# Side-chain replacements in a minibinder against an alcohol dehydrogenase-like protein

The binder covers a surface of helices and adjoining loops on an alcohol dehydrogenase-like C-terminal domain-containing protein from a Nitrospirota bacterium. The starting design is a helical minibinder of 67 residues. All structures and binding effects are computed rather than measured, and may be mistaken.

Target sequence: MSFEEATMIEPLGCAVAAQKQAGLSKGQSVLIIGSGISGLLHIQMAKIKGATVIATDINEYRLRKAAEFGADLVINADSYSAEKLKRANNNRLADIVIVCAAANKAVSDAISSVDRKGTILFFAVPETDMTFPSVQFWRDEITVMFSYGAAPEDLYEALGLIKGGNVDMSKMITHKLPLSDIQQGFRLVSDAGSSLKAVLVPDTAVRA

Starting binder sequence: SREERREEGFVLIFYVLHNYFHFGEYSYEEAKRMIREIADEHGLDEREYRRFLQLLEAKRRARERRR

Structure prediction before any mutation:
């Protein structure tokens, strides 16, 4: 495998760990909020597990990529509502919501989109603390969880998925998918949310 | 095989970088030494080693900014 493909081992391993933590399984409906690199990894993983996948993002190019990578439905986040989810999902909310965007609207969309007894998994969080409707979540028996790291087993599983062609890494490393979305921690305090250009030279590889 | 050994080296080095950055494990010098040792044991070439070192330096800077 190329070094560029290998850079995906860690971010894919984190997605593997997160979906294991959430108990994602065949037949569930999953809403993935944010279709950057992390969201695209979660889309592919959820499809491998046999879920129905709905994806959102504000960016139309990212939505086209989400559909290309297996999302069963894509909805622009600017016009997203729980009613649109229900209309597309047999009048049901999501069994699992995976939050891959740091925006406050992503949190509010997650809160409105999780079905009774469902799970919200935060793979990304906004900078400020979140507020949850505790009475509603208590009555609906909602699970809220956070995923931050990966175990060695998750990285070996990710390696196997890349080698097996189950997750297409080459298309994710294109000019239109900046490596900053792959390596979330490299630019945590970035003033522009820019890519890991100093790590991933040349500049064209970063824009790809 | 040789390729499988090299790929295991990638996993081990990315795990070092993961723990260094996310959990604050290892000093920079310890992480750098571990990456060198894994690269040597798993037959990574000098170009691959240099790219991993660039990743470590970027994670060092990001870790410092996060604190």
């Amino acid at each position: 495998m190329s070094f560029e493909e290998a850079t995906m081992i860690e971010p894919l391993g984190c997605a593997v760990a997160a979906q294991k933590q959430a108990g994602l399984s065949k037949g569930q409906s999953v809403l993935i909020i944010g279709s950057g690199i992390s969201g695209l990894l979660h889309i592919q993983m959820a499809k491998i597990k046999g879920a129905t996948v709905i994806a959102t993002d504000i960016n139309e190019y990212r939505l086209r990529k989400a559909a290309e990578f297996g999302a069963d439905l894509v909805i622009n986040a600017d016009s997203y509502s729980a009613e649109k989810l229900k209309r597309a999902n047999n009048n049901r909310l999501a069994d699992i919501v995976i939050v891959c965007a740091a925006a406050n609207k992503a949190v509010s969309d997650a809160i409105s989109s999780v079905d009774r007894k469902g799970t919200i998994l935060f793979f990304a969080v906004p900078e400020t603390d979140m507020t949850f409707p505790s009475v509603q979540f208590w009555r609906d028996e909602i699970t809220v969880m956070f995923s931050y790291g990966a175990a060695p087993e998750d990285l070996y599983e990710a390696l196997g998925l890349i080698k097996g062609g189950n997750v297409d890494m080459s298309k994710m490393i294109t000019h239109k998918l900046p490596l900053s979305d792959i390596q979330q921690g490299f630019r945590l305090v970035s003033d522009a949310g820019s890519s890991l250009k100093a790590v991933l030279v040349p500049d064209t590889a970063v824009r790809a | 095989s040789r390729e499988e050994r090299r790929e295991e080296g990638f996993v081990l080095i990315f795990y070092v970088l993961h723990n260094y950055f996310h959990f604050g494990e290892y000093s920079y010098e310890e992480a750098k030494r571990m990456i060198r040792e894994i690269a040597d044991e798993h037959g990574l070439d000098e170009r691959e080693y240099r790219r991993f070192l660039q990743l470590l330096e970027a994670k060092r800077r990001a870790r410092e900014r996060r604190r």

Each variant is compared with the parent sequence, the best design up to that point.

## 1. Histidine 18 to asparagine, phenylalanine 21 to tyrosine

The predicted effect of these replacements is much weaker binding. Asn18 keeps a hydrogen bond to target Glu10, but loses histidine's packing against target Gly149 and Ala150 and its bond to the Ala150 backbone. Tyr21 gives up contact with target Gly185 and Leu188, and the binder shifts. Either loss could contribute.

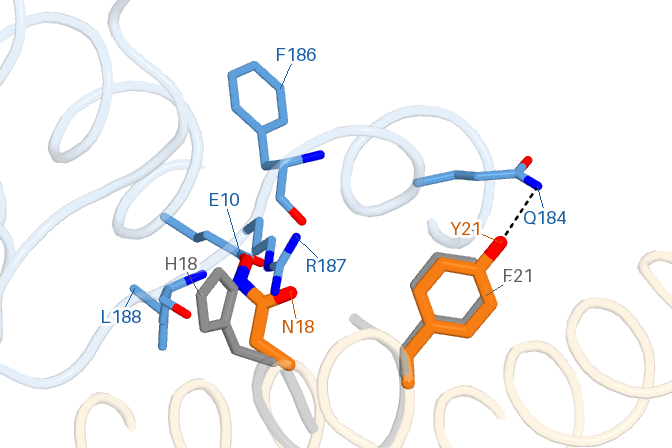
Histidine 18 to asparagine and phenylalanine 21 to tyrosine, with the parent overlaid on the new pose, old side chains gray, new ones orange, and target residues including Glu10 and Leu188 blue. Throughout, dashed lines are the polar contacts of just the one model drawn; a bond that most other predictions lack is treated as absent in the text.

## 2. Phenylalanine 10 to isoleucine, phenylalanine 21 to glutamine

Of the parent sequence and this variant, the parent is the better predicted binder. Binder Phe10 rests against target Met1 and Ala6, whereas the smaller isoleucine only grazes Ala6 and Ile9. Gln21 finds no lasting partner. The binder moves, and its Glu3 and Arg6 lose their hydrogen bonds to the Met1 backbone, although its Lys59 gains a salt bridge to target Glu10.

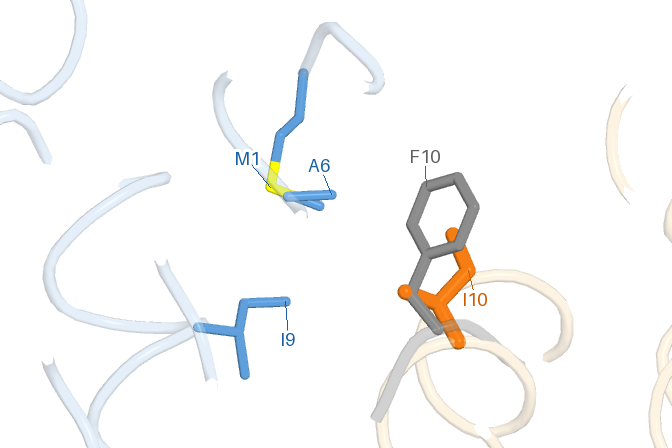
Phenylalanine 10 to isoleucine, beside target Met1, Ala6 and Ile9.

## 3. Valine 11 to threonine, tyrosine 15 to asparagine

The expected result is a loss in affinity. Thr11 retains target Leu155 and Tyr156 but loses valine's contacts with Ile9 and Leu159. Asn15 reaches only target Leu155, where tyrosine also covers Ala151 and Pro152. Both replacements put small polar groups on a largely hydrophobic patch, which probably suits them poorly.

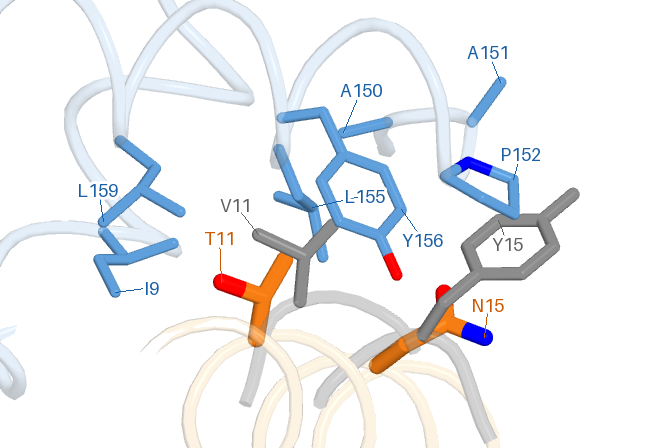
Valine 11 to threonine and tyrosine 15 to asparagine, near target Ile9, Pro152, Leu155 and Leu159.

## 4. Glutamate 4 to aspartate, histidine 18 to lysine

With these replacements, the binder is predicted to hold the target much more loosely. Asp4 turns a marginal contact with target Lys163 into a salt bridge. Lys18 lies against target Glu10 but loses both of histidine's hydrogen bonds and its packing on the Gly149–Ala150 loop. A positive charge near Glu10 appears insufficient to replace the ring.

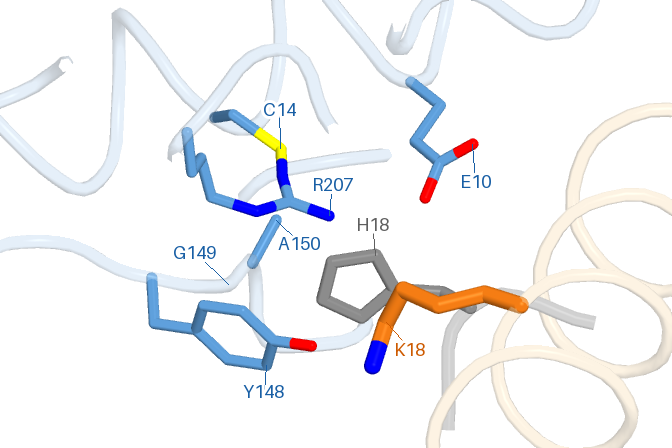
Histidine 18 to lysine, near target Glu10, Gly149 and Ala150.

## 5. Phenylalanine 21 to histidine, leucine 55 to phenylalanine

Predicted binding becomes neither clearly stronger nor weaker, so the parent sequence is retained. Phe55 keeps leucine's contact with target Phe3 and adds Thr7, while His21 loses target Gly185 and Leu188. The changes may offset each other, or both may matter little.

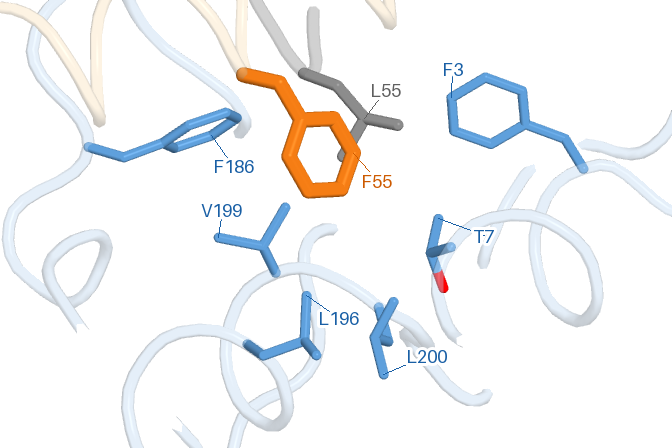
Leucine 55 to phenylalanine, near target Phe3, Thr7 and Leu200.

## 6. Alanine 58 to valine, lysine 59 to arginine

Between this variant and the parent sequence, the prediction favors the variant. Lys59 has no stable partner, but Arg59 forms a salt bridge with target Glu10 as the binder repositions. Val58 only brushes target Gln184 and Leu200, much as alanine brushes Phe186. The salt bridge is a plausible explanation, though its effect is not isolated. Both replacements are carried forward.

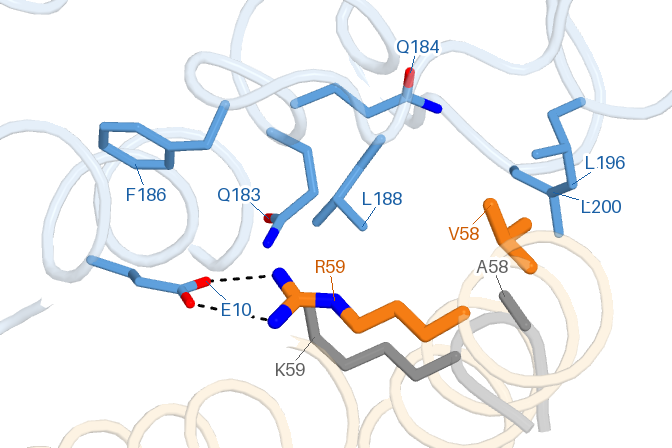
Alanine 58 to valine and lysine 59 to arginine, near target Glu10, Gln184, Phe186 and Leu200.

## 7. Histidine 18 to methionine, arginine 59 to lysine

The computed outcome points to lower affinity. Met18 fits against target Glu10, Gly149 and Ala150 but lacks histidine's hydrogen bonds. Restoring binder Lys59 removes the salt bridge to Glu10. Together, the losses suggest that this carboxylate needs well-placed polar partners as well as packing.

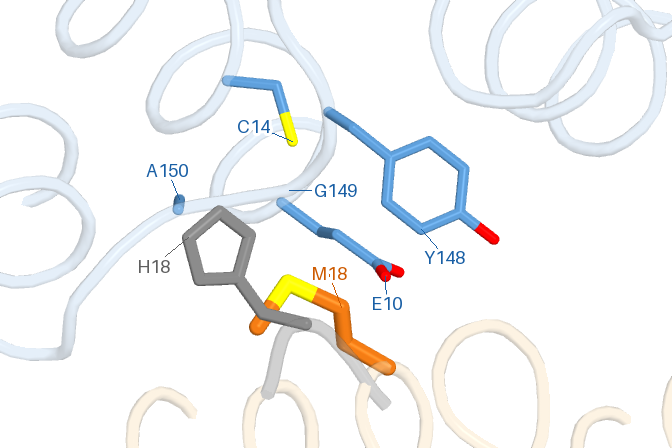
Histidine 18 to methionine, near target Glu10, Gly149 and Ala150.

## 8. Leucine 12 to arginine, phenylalanine 52 to proline

This variant is modelled as binding far more loosely. No reliable bound arrangement emerges, so its contacts are unknown. In the parent sequence, Phe52 sits against target Phe3, and Leu12 scarcely reaches target Tyr156. Proline lacks a backbone amide hydrogen and may disrupt the binder's third helix, although the arginine could also contribute.

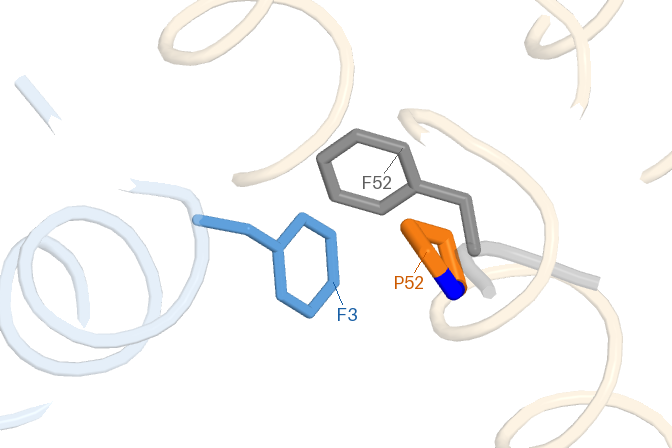
Phenylalanine 52 to proline beside target Phe3, with the variant overlaid on the parent's pose.

## 9. Tyrosine 15 to histidine, phenylalanine 23 to leucine

The expected effect is weaker binding. His15 preserves contact with target Pro152 and Leu155, but Leu23 loses phenylalanine's packing against target Tyr148 and Gly149, and the binder shifts. A broad aromatic face may suit this loop better than a branched side chain, though the smaller, more polar ring at position 15 may also carry a cost.

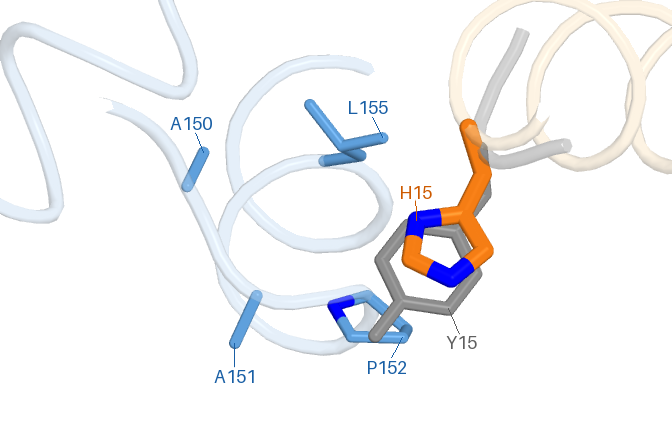
Tyrosine 15 to histidine, near target Ala151, Pro152 and Leu155.

## 10. Glutamate 7 to asparagine, histidine 22 to methionine

Neither design is clearly the better predicted binder, and the parent sequence stays. Asn7 loses the salt bridge to target Lys163 but keeps contact with Leu159 and a hydrogen bond to the Met1 backbone. Met22 still lies against target Tyr148, with a backbone hydrogen bond in place of histidine's side-chain bond. The salt bridge seems dispensable in this combination.

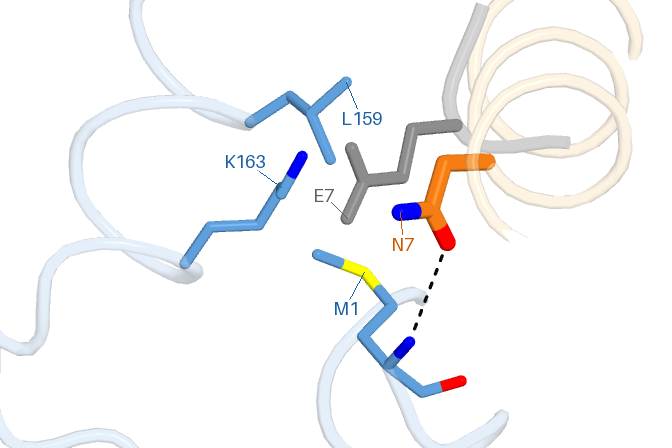
Glutamate 7 to asparagine, beside target Met1, Leu159 and Lys163.

## 11. Glutamate 7 to lysine, phenylalanine 21 to glycine

The prediction here is a large loss in affinity. Lys7 places a positive charge near target Lys163, turning a salt bridge into probable repulsion. Binder Phe21 no longer has a stable target contact in this parent, but glycine may destabilize the first helix. Alongside variant 10, this suggests that reversing the charge could cost more than removing it.

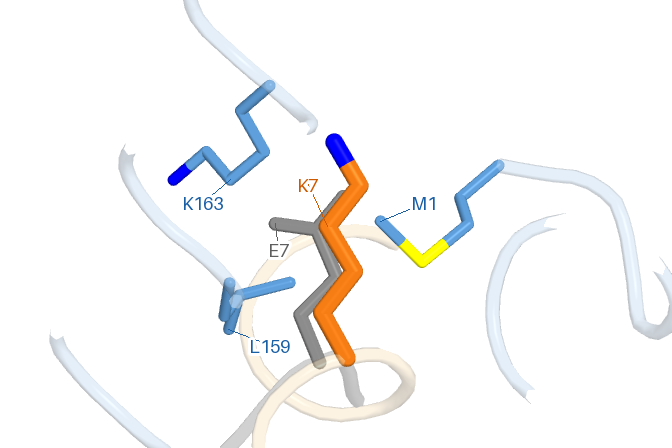
Glutamate 7 to lysine, beside target Met1, Leu159 and Lys163.

## 12. Histidine 22 to lysine, arginine 47 to glutamate

With this pair, the binder is predicted to hold the target more tightly. Lys22 keeps histidine's packing against target Tyr148 and forms hydrogen bonds involving both its own backbone and the tyrosine's. Glu47 meets target Pro202, whereas arginine has no lasting contact. Along the third helix, Gln54 gains target Leu179, and Val58 settles against target Ile182 and Phe186. This wider footprint may explain the gain. Both replacements are carried forward.

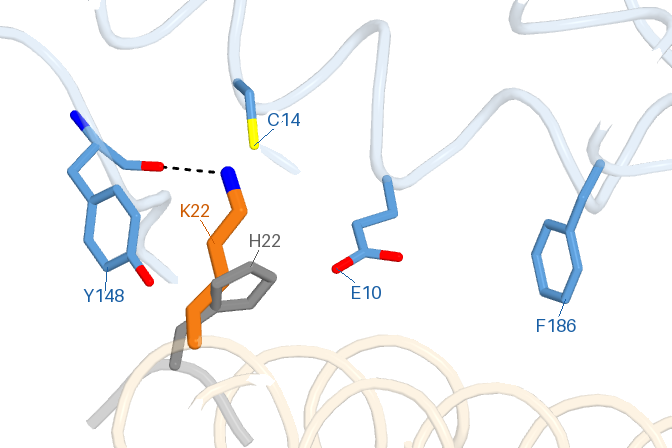
Histidine 22 to lysine, near target Glu10, Cys14, Tyr148 and Phe186.

## 13. Phenylalanine 14 to lysine, phenylalanine 23 to methionine

The modelled effect is much weaker binding. The variant cannot be placed on the target with confidence. In the parent sequence, Phe14 covers target Ala6, Thr7 and Glu10, while Phe23 covers target Tyr148 and Gly149. Removing both rings and putting a charge in a packed position probably undermines the interface.

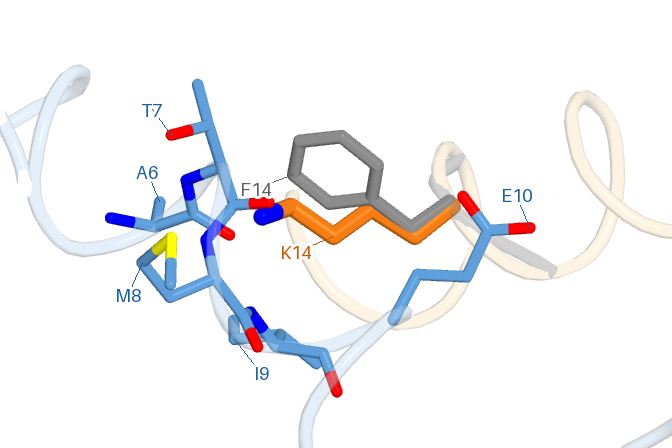
Phenylalanine 14 to lysine near target Ala6, Thr7 and Glu10, with the variant overlaid on the parent's pose.

## 14. Valine 11 to phenylalanine, phenylalanine 23 to methionine

Of the two designs, the parent sequence is by far the better predicted binder. Despite its size, Phe11 touches only target Leu155 and Tyr156, losing Ile9 and Leu159 as threonine does in variant 3. The site seems to select for shape as well as hydrophobicity. Met23 also loses target Tyr148 and only skims Gly149.

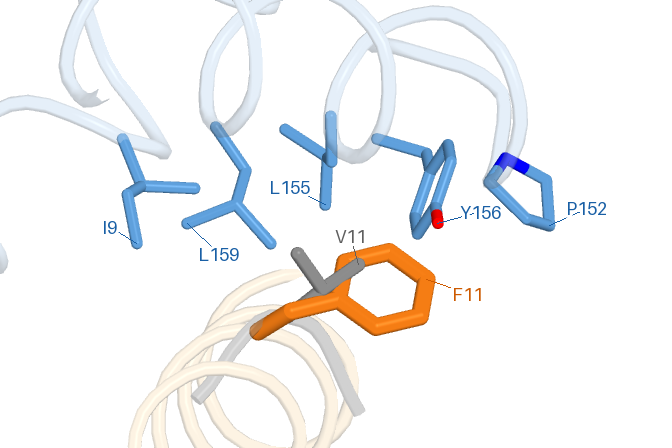
Valine 11 to phenylalanine, near target Ile9, Leu155, Tyr156 and Leu159.

## 15. Tyrosine 15 to serine, arginine 59 to valine

A large drop in affinity is expected. Ser15 makes only glancing contact with target Pro152 and Leu155, where tyrosine packs against both and Ala151. Val59 cannot form the salt bridge to target Glu10. The binder shifts and loses further packing at target Phe3, Tyr156 and Leu179, which probably compounds the direct losses.

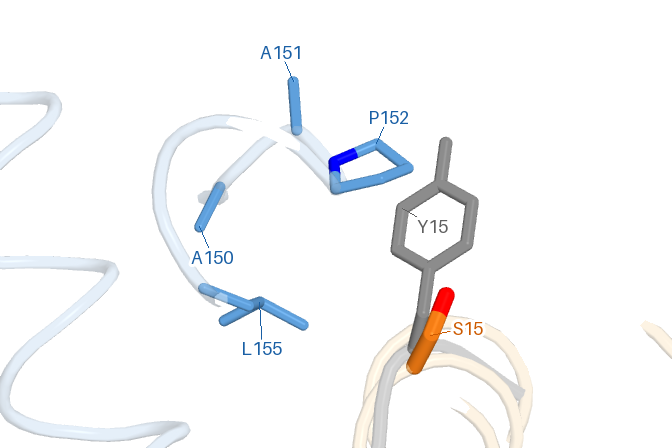
Tyrosine 15 to serine, near target Ala151, Pro152 and Leu155.

## Final design and target preferences

Variant 12 is the best design, with a confidently modelled interface and much stronger predicted binding than the start. It carries histidine 22 to lysine, arginine 47 to glutamate, alanine 58 to valine and lysine 59 to arginine.

Final binder sequence: SREERREEGFVLIFYVLHNYFKFGEYSYEEAKRMIREIADEHGLDEEEYRRFLQLLEVRRRARERRR

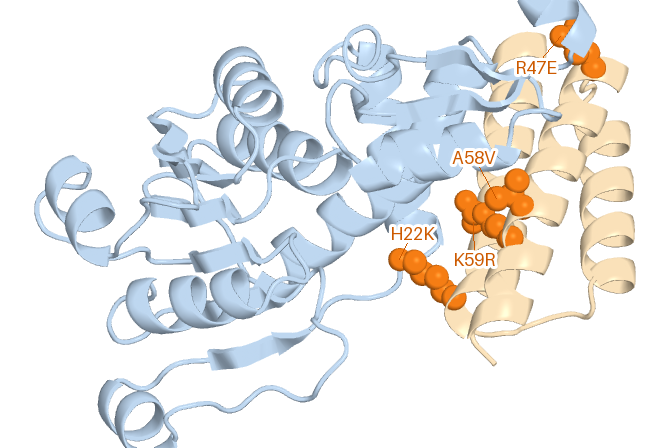
The final complex, with the target pale blue, the binder pale orange and side chains that differ from the start as orange spheres.

Because the replacements come in pairs, preferences at single positions are inferences. On the binder's first helix, the predictions favor compact, nonpolar Val11 against target Ile9 and Leu159, with large aromatic side chains at 14, 15 and 23. They also favor His18 bridging target Glu10 and the Ala150 backbone, and Lys22 against target Tyr148. On the third helix, they favor Arg59 paired with target Glu10, Glu47 beside target Pro202, hydrophobic residues at 52 and 55 over target Phe3, and Val58 against target Ile182 and Phe186.

The predictions argue against replacing binder His18, placing polar or bulky residues at 11, or shrinking the aromatic contacts. They also disfavor positive charge at binder positions 7 and 14, and proline or glycine within the contacting helices.